# Reading an antibody interface with a Uma2 family endonuclease

Our starting design is an antibody Fv set against a Uma2 family endonuclease from Oscillatoriales.

Target: MIVLNQEAIVAEFRWESESIIQNPDSVKLIVEVVSTNWRDDYYNKLRDYEEMGIKEYWIVDYAALGARKFIGNPKQPTFFVCNFVDGEYQMTPFTENTVIISPTFPQFKLSAQEIFALA

Starting design: VH: QVQLKESGPGLVAPSQSLSITCTVSGFSRTFAIMSWIRQPPGKGLEWLGVINPIGRTLYNSAFLSRLSISKDNSKSQVFLKMNSLQTDDTAIYYCVRETYRIDLVWGAGTTVTVSS VL: DVLMTQTPLSLPVSLGDQASISCRSSQSLVDSDGDTYLEWYLQKPGQSPQLLIYKVSNRYSGVPDRFSGSGSGTDFTLKINRVEAEDLGLYYCFQSFDDLYTFGGGTKLEIK

Predicted structure:
Amino acid sequence: MIVLNQEAIVAEFRWESESIIQNPDSVKLIVEVVSTNWRDDYYNKLRDYEEMGIKEYWIVDYAALGARKFIGNPKQPTFFVCNFVDGEYQMTPFTENTVIISPTFPQFKLSAQEIFALA
Amino acid sequence: QVQLKESGPGLVAPSQSLSITCTVSGFSRTFAIMSWIRQPPGKGLEWLGVINPIGRTLYNSAFLSRLSISKDNSKSQVFLKMNSLQTDDTAIYYCVRETYRIDLVWGAGTTVTVSS
Amino acid sequence: DVLMTQTPLSLPVSLGDQASISCRSSQSLVDSDGDTYLEWYLQKPGQSPQLLIYKVSNRYSGVPDRFSGSGSGTDFTLKINRVEAEDLGLYYCFQSFDDLYTFGGGTKLEIK
Repeated sequence: MIVLNQEAIVAEFRWESESIIQNPDSVKLIVEVVSTNWRDDYYNKLRDYEEMGIKEYWIVDYAALGARKFIGNPKQPTFFVCNFVDGEYQMTPFTENTVIISPTFPQFKLSAQEIFALA
Repeated sequence: QVQLKESGPGLVAPSQSLSITCTVSGFSRTFAIMSWIRQPPGKGLEWLGVINPIGRTLYNSAFLSRLSISKDNSKSQVFLKMNSLQTDDTAIYYCVRETYRIDLVWGAGTTVTVSS
Repeated sequence: DVLMTQTPLSLPVSLGDQASISCRSSQSLVDSDGDTYLEWYLQKPGQSPQLLIYKVSNRYSGVPDRFSGSGSGTDFTLKINRVEAEDLGLYYCFQSFDDLYTFGGGTKLEIK
């Protein structure tokens, strides 16, 4: 899921395919929900979005499919916020009743488990 | 361009603790998955554990009780600590960086000898 | 933990010979994406290990085509068609399927 700056959304004709945006300045946030191909979200897409300068990237691992080094041992559902700082993502995990902190949406007040309940 | 340099004590007495520092240079990115691997003399490679960008660790079960991996992102350093050393802990110790690709970037290694 | 059993432990050859190294895993290395996470490394004397083959059969950049990997599931083979002096050293199979990474015991490729 892609969350766009409303003022720039009209210009993005490619946003409908594969969560890819040609103009990174119009993109405030990209959200990926982890599927069985979990490596794509934690490695390939993370690298691509970092290289594009996407300001914030969410990895929503509600089914705990990622590797233990990312989501703990034992595995647990985890919500990651990747914030782009000085050319690199800084990854922050959120689990259980921890309230998600999004620099893009500072008014966001849902916990990780509240998000997972909506899935 | 990315270089990994291990710095360790060389010689350690049995029952003492080992501390090794891995310094990452030539790249400033904070997103790194860092592992420690050792190679005892005349033996194979042994993976010890990993630390991810947010500080979560995972250890080889054989070392779980005496191994600690930590990092200092501000200094681009990753640390290995191993307690209760014995002579069979003598090995070359490597720090290893996992890239976004499937390949690993290996340090040059540092030799640790455990001997009285 | 995924156990990796590698044979032989020592493989003496003459230059120009074909060499074959076997690796067996205690469980399937095929992940939900359909890929198989088995790699081969070569450690030349005095050097750190270097990647030869990833995902069973794909040669890493710069690896000569005399190296080939094959296998499926739990049984894997590395072949060297015509051994050259630069190929001598320690060979390891390696699994990256589980994040508790494990290596095979190693195979020393050496001159008879």

H: and L: mark heavy and light chain residues, numbered sequentially along each chain, and unprefixed residues are the target's. The heavy loops cover Tyr43, Lys69, Phe70 and Met91, while light chain aspartates meet Arg39 and Arg68.

Every structure here is a model, and every effect on binding is computed from such models rather than measured. Each step tests a swap against the parent sequence, the best design so far.

## Step 1: L:p.Asp33Tyr

Problem: Would adopting this variant improve predicted binding?

Solution: No, a setback. The CDR-L1 tyrosine rests against Asn37 as aspartate did, but backbone hydrogen bonds to Arg39 and Glu88 disappear elsewhere.

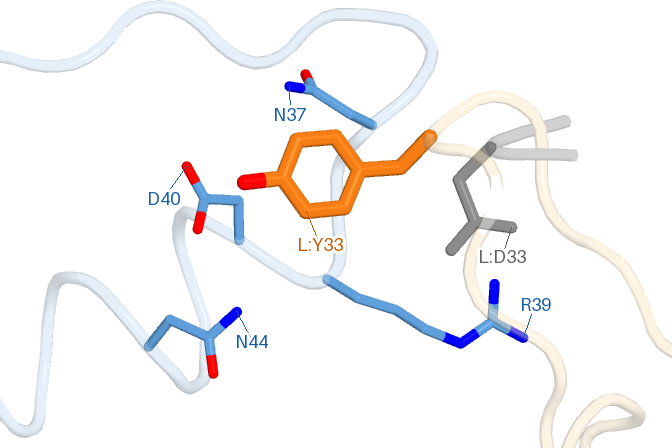
L:p.Asp33Tyr near Asn37 and Arg39, with the old side chain gray, the new one orange and target residues blue. In every panel, a dashed line is a polar contact in that particular model; the text goes by what most predictions agree on, which may be fewer bonds.

## Step 2: H:p.Leu58Ala

Problem: Is this variant predicted to hold the target more tightly?

Solution: Seemingly not; its grip loosens. The CDR-H2 leucine only grazes Arg68 and Asn73, but alanine makes no lasting contact, and H:Ile33 leaves Lys69. Leucine may support its neighbours.

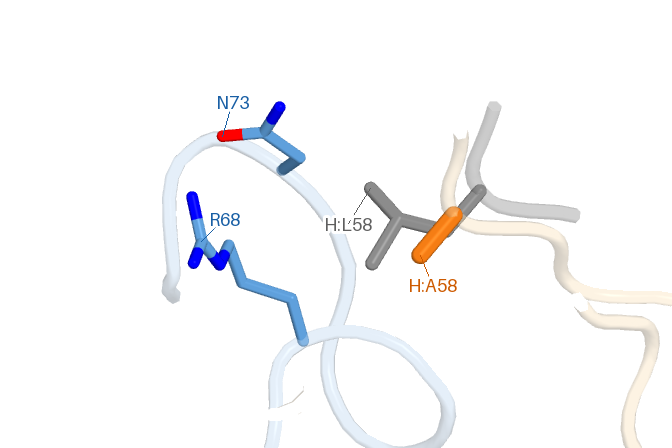
H:p.Leu58Ala with Arg68 and Asn73.

## Step 3: L:p.Asp98Asn

Problem: This swap would impair predicted recognition. True?

Solution: True. The CDR-L3 aspartate forms a salt bridge with Arg68, while the similarly sized but neutral asparagine finds no steady partner. Charge probably matters here.

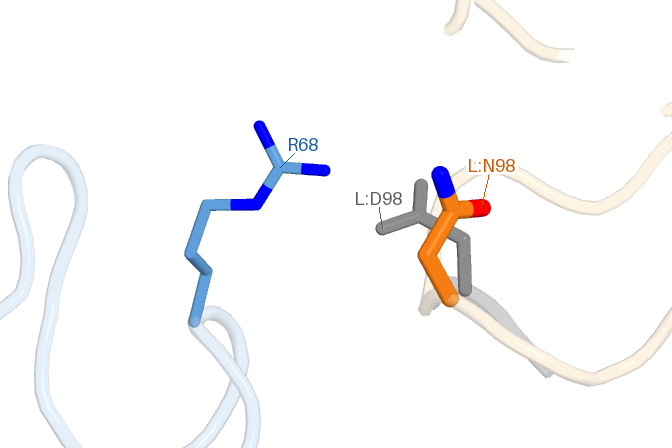
L:p.Asp98Asn with Arg68.

## Step 4: L:p.Asp33Asn

Problem: Briefly, what does this swap do to modelled binding?

Solution: Impairs it. Asparagine adds hydrogen bonds to Asn37 and Asp40, but the antibody shifts, separating H:Phe31 from Leu46 and H:Ile33 from Tyr43. The distant losses may outweigh the local gains.

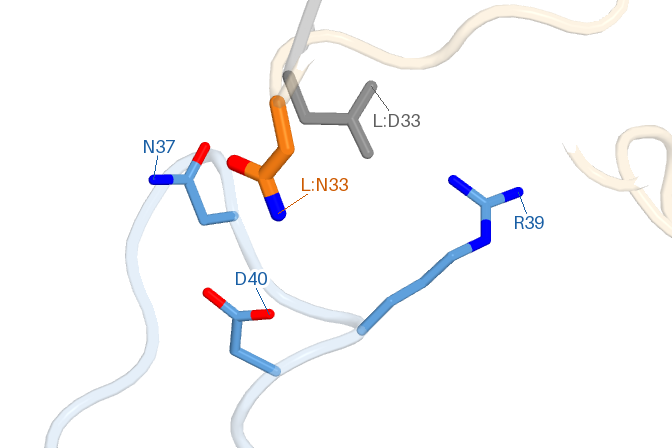
L:p.Asp33Asn with Asn37, Arg39 and Asp40.

## Step 5: L:p.Phe97Tyr

Problem: Is the effect on predicted affinity enhancing, neutral or detrimental?

Solution: Enhancing, and the swap joins the parent sequence. Both residues hydrogen-bond to Arg39 through the CDR-L3 backbone, so the contacts do not explain why the added hydroxyl helps.

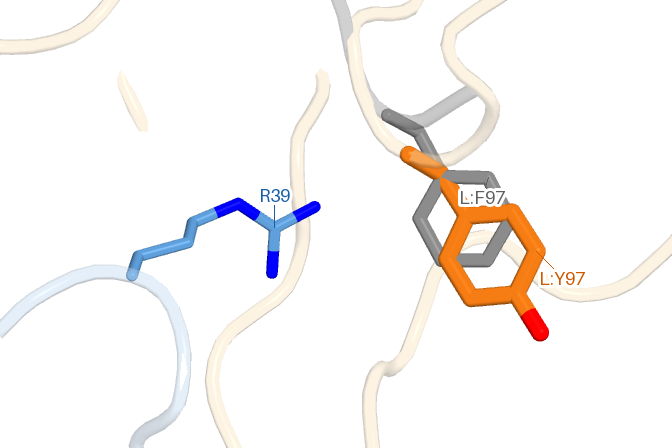
L:p.Phe97Tyr with Arg39.

## Step 6: H:p.Thr99Arg

Problem: Would replacing the parent sequence with this variant improve modelled binding?

Solution: No, a setback. The CDR-H3 threonine skims Tyr43, whereas arginine forms a salt bridge with Glu50 and touches Glu88. However, H:Arg101 now lies near Lys69, and their repulsion may outweigh that gain.

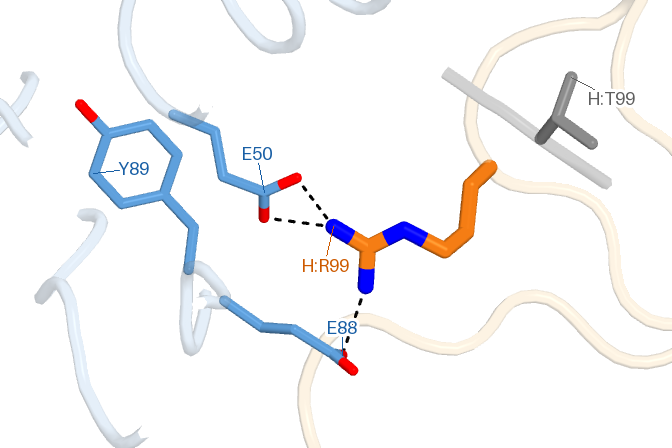
H:p.Thr99Arg with Glu50 and Glu88, the old binder overlaid on the new pose.

## Step 7: L:p.Asp33Asn

Problem: With L:Tyr97 present, is this swap predicted to tighten the hold?

Solution: Seemingly not; the grip loosens again. Asparagine hydrogen-bonds to Asn37, but neighbouring residues lose contacts with Thr36, Trp38 and Arg39. Both replacements tried here remove a negative charge, which may help position this loop.

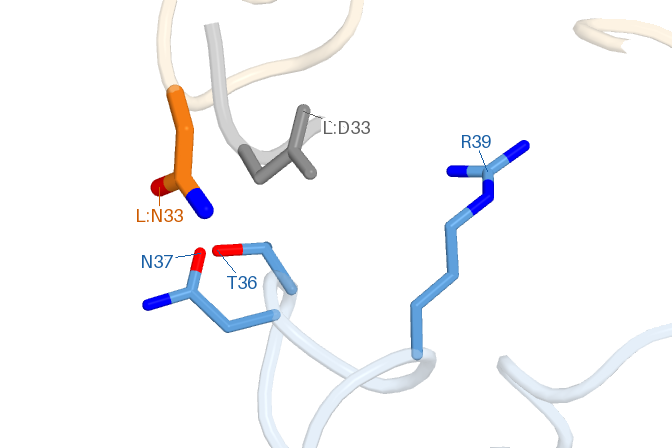
L:p.Asp33Asn with Thr36, Asn37 and Arg39.

## Step 8: H:p.Asn52Asp

Problem: Modelled recognition would suffer from this swap. True?

Solution: True. The CDR-H2 asparagine hydrogen-bonds to the Lys69 backbone, whereas aspartate merely brushes Lys69 and Phe70. The antibody shifts and loses packing on Tyr43, Lys69 and Met91. This site may need a side chain that can donate a hydrogen bond.

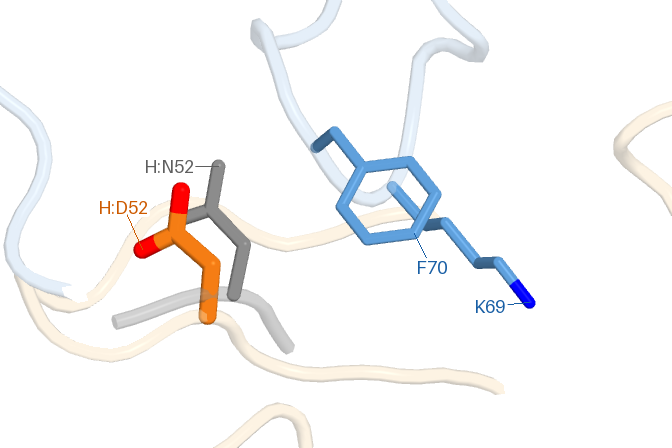
H:p.Asn52Asp with Lys69 and Phe70, the old binder overlaid on the new pose.

## Step 9: H:p.Glu98His

Problem: In brief, how does predicted binding respond?

Solution: It falls sharply. The CDR-H3 glutamate hydrogen-bonds to Tyr43 and pairs with the charge of Lys69. Histidine does neither, and the antibody moves, breaking the H:Asn52 bond to Lys69. Glutamate seems to anchor this parent sequence.

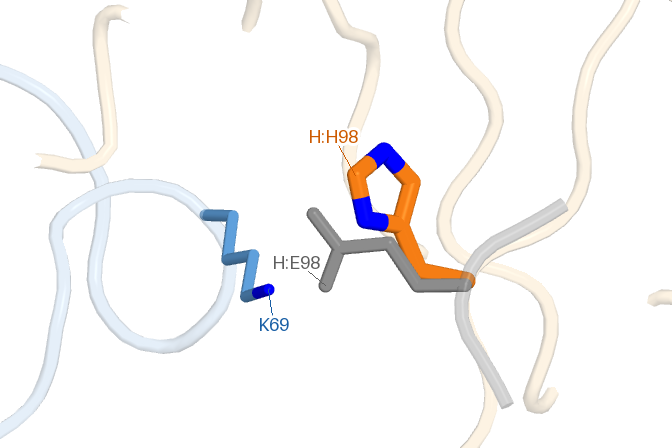
H:p.Glu98His with Lys69, the old binder overlaid on the new pose.

## Step 10: H:p.Thr30Asp

Problem: How would you classify the effect on computed affinity: enhancing, neutral or detrimental?

Solution: Detrimental. The CDR-H1 threonine lightly touches Glu88. Aspartate gains a hydrogen bond to Gln90 but puts a negative charge beside that glutamate, the likely cost.

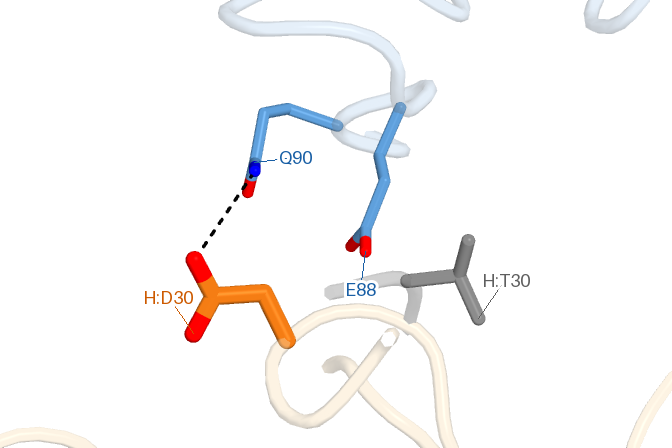
H:p.Thr30Asp with Glu88 and Gln90, the old binder overlaid on the new pose.

## Step 11: H:p.Ile33Thr

Problem: Would moving to this variant improve predicted binding?

Solution: No, a setback. The CDR-H1 isoleucine nestles against Tyr43, Lys69 and Phe70, while threonine scarcely reaches the last two. A smaller, polar side chain apparently underfills this largely aromatic patch.

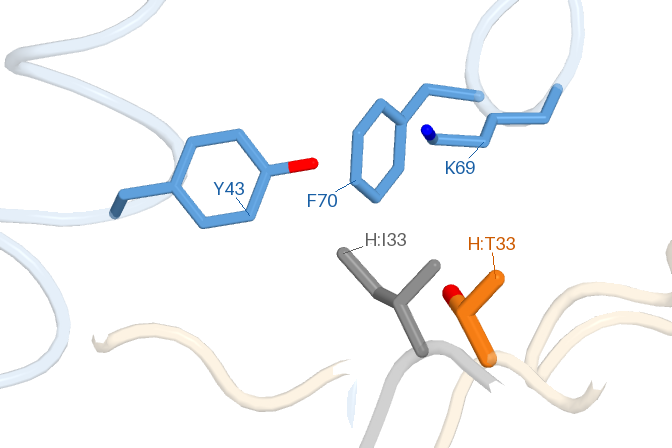
H:p.Ile33Thr with Tyr43, Lys69 and Phe70.

## Step 12: H:p.Asn52Ser

Problem: Does the modelled variant hold on more tightly?

Solution: Seemingly yes, and the parent sequence now carries H:Ser52 alongside L:Tyr97. Serine keeps the hydrogen bond to the Lys69 backbone and also packs against that residue. Its small size may let CDR-H2 settle closer, as H:Ile54 reaches Phe70 and H:Arg56 reaches Ile71. Lys69 loses its bonds to H:Glu98 and L:Tyr101 but gains a salt bridge with L:Asp99.

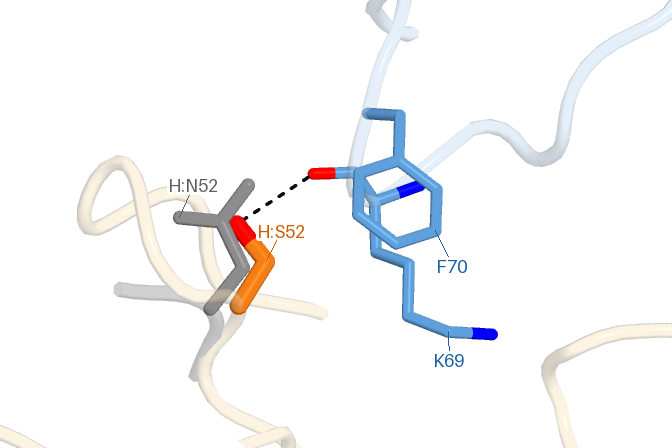
H:p.Asn52Ser with Lys69 and Phe70.

## Step 13: L:p.Asp99Leu

Problem: This swap is expected to impair recognition. True?

Solution: True, and severely. The CDR-L3 aspartate forms salt bridges with Arg68 and Lys69 and hydrogen-bonds to both backbones. Leucine only leans on Arg68, presumably a poor substitute at such a positive site.

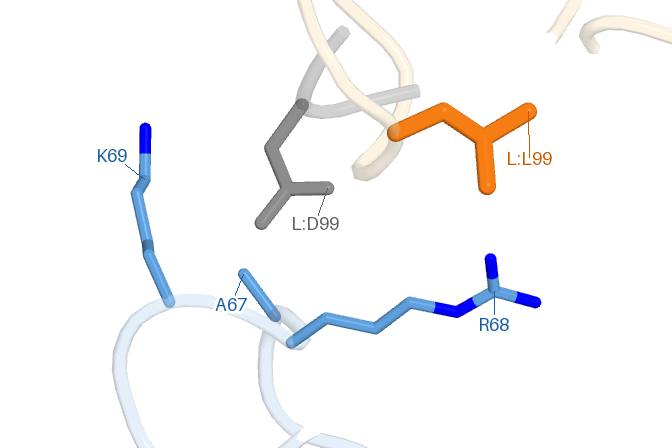
L:p.Asp99Leu with Ala67, Arg68 and Lys69.

## Step 14: H:p.Arg56Tyr

Problem: Briefly, what happens to computed binding?

Solution: Essentially nothing, so the parent sequence keeps its CDR-H2 arginine. Tyrosine loses the hydrogen bond to the Phe70 backbone but covers the same stretch, Lys69 through Gly72. Coverage seems to count for more than charge.

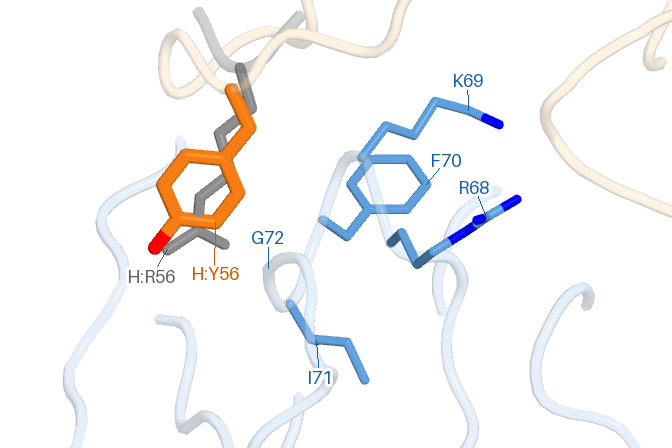
H:p.Arg56Tyr with Lys69, Phe70, Ile71 and Gly72.

## Step 15: H:p.Arg56Gly

Problem: Enhancing, neutral or detrimental for predicted affinity?

Solution: Strongly detrimental. Glycine abandons Lys69 through Gly72 and just grazes Asn73, while hydrogen bonds to Trp38, Lys69 and Glu88 vanish elsewhere. Together with the tyrosine result, this suggests the position needs bulk.

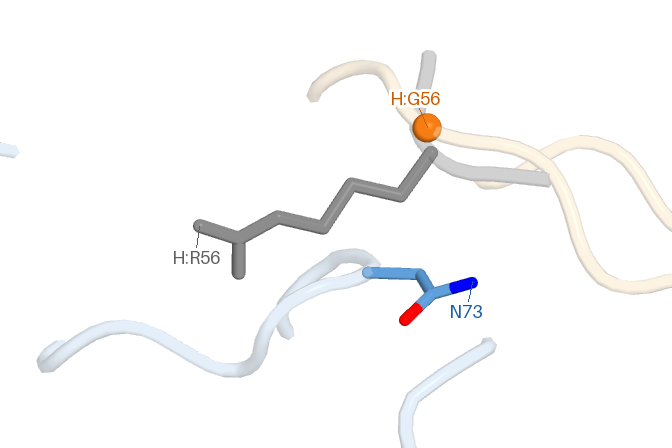
H:p.Arg56Gly with Asn73, the old binder overlaid on the new pose.

## The final design: H:p.Asn52Ser + L:p.Phe97Tyr

The best design overall carries these two swaps. It is predicted to bind far better than the starting design, and its interface is modelled with confidence.

Final design: VH: QVQLKESGPGLVAPSQSLSITCTVSGFSRTFAIMSWIRQPPGKGLEWLGVISPIGRTLYNSAFLSRLSISKDNSKSQVFLKMNSLQTDDTAIYYCVRETYRIDLVWGAGTTVTVSS VL: DVLMTQTPLSLPVSLGDQASISCRSSQSLVDSDGDTYLEWYLQKPGQSPQLLIYKVSNRYSGVPDRFSGSGSGTDFTLKINRVEAEDLGLYYCFQSYDDLYTFGGGTKLEIK

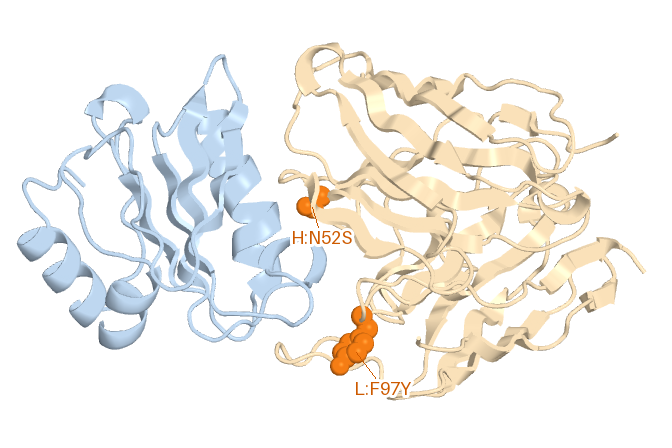
The final complex, with the target pale blue, the binder pale orange and side chains that differ from the start as orange spheres.

## What this target wants

The predictions favor a binder built around the helical Arg68–Ile71 segment. Aspartates at L:98 and L:99 answer its positive charges, while hydrophobic H:Ile33, small hydrogen-bonding H:Ser52 and a large residue at H:56, arginine or tyrosine, cover its surface.

They also favor keeping L:Asp33 beside Asn37, H:Leu58 beside Arg68 and tyrosine at L:97. Glutamate at H:98 is the cautious choice, although its contacts fade once H:Ser52 arrives.

The changes to avoid are neutralizing the tested acidic residues, shrinking side chains that pack, and adding aspartate at H:30 or H:52 or arginine at H:99. In these models, a new hydrogen bond or salt bridge can be a poor trade when the surrounding interface is disturbed.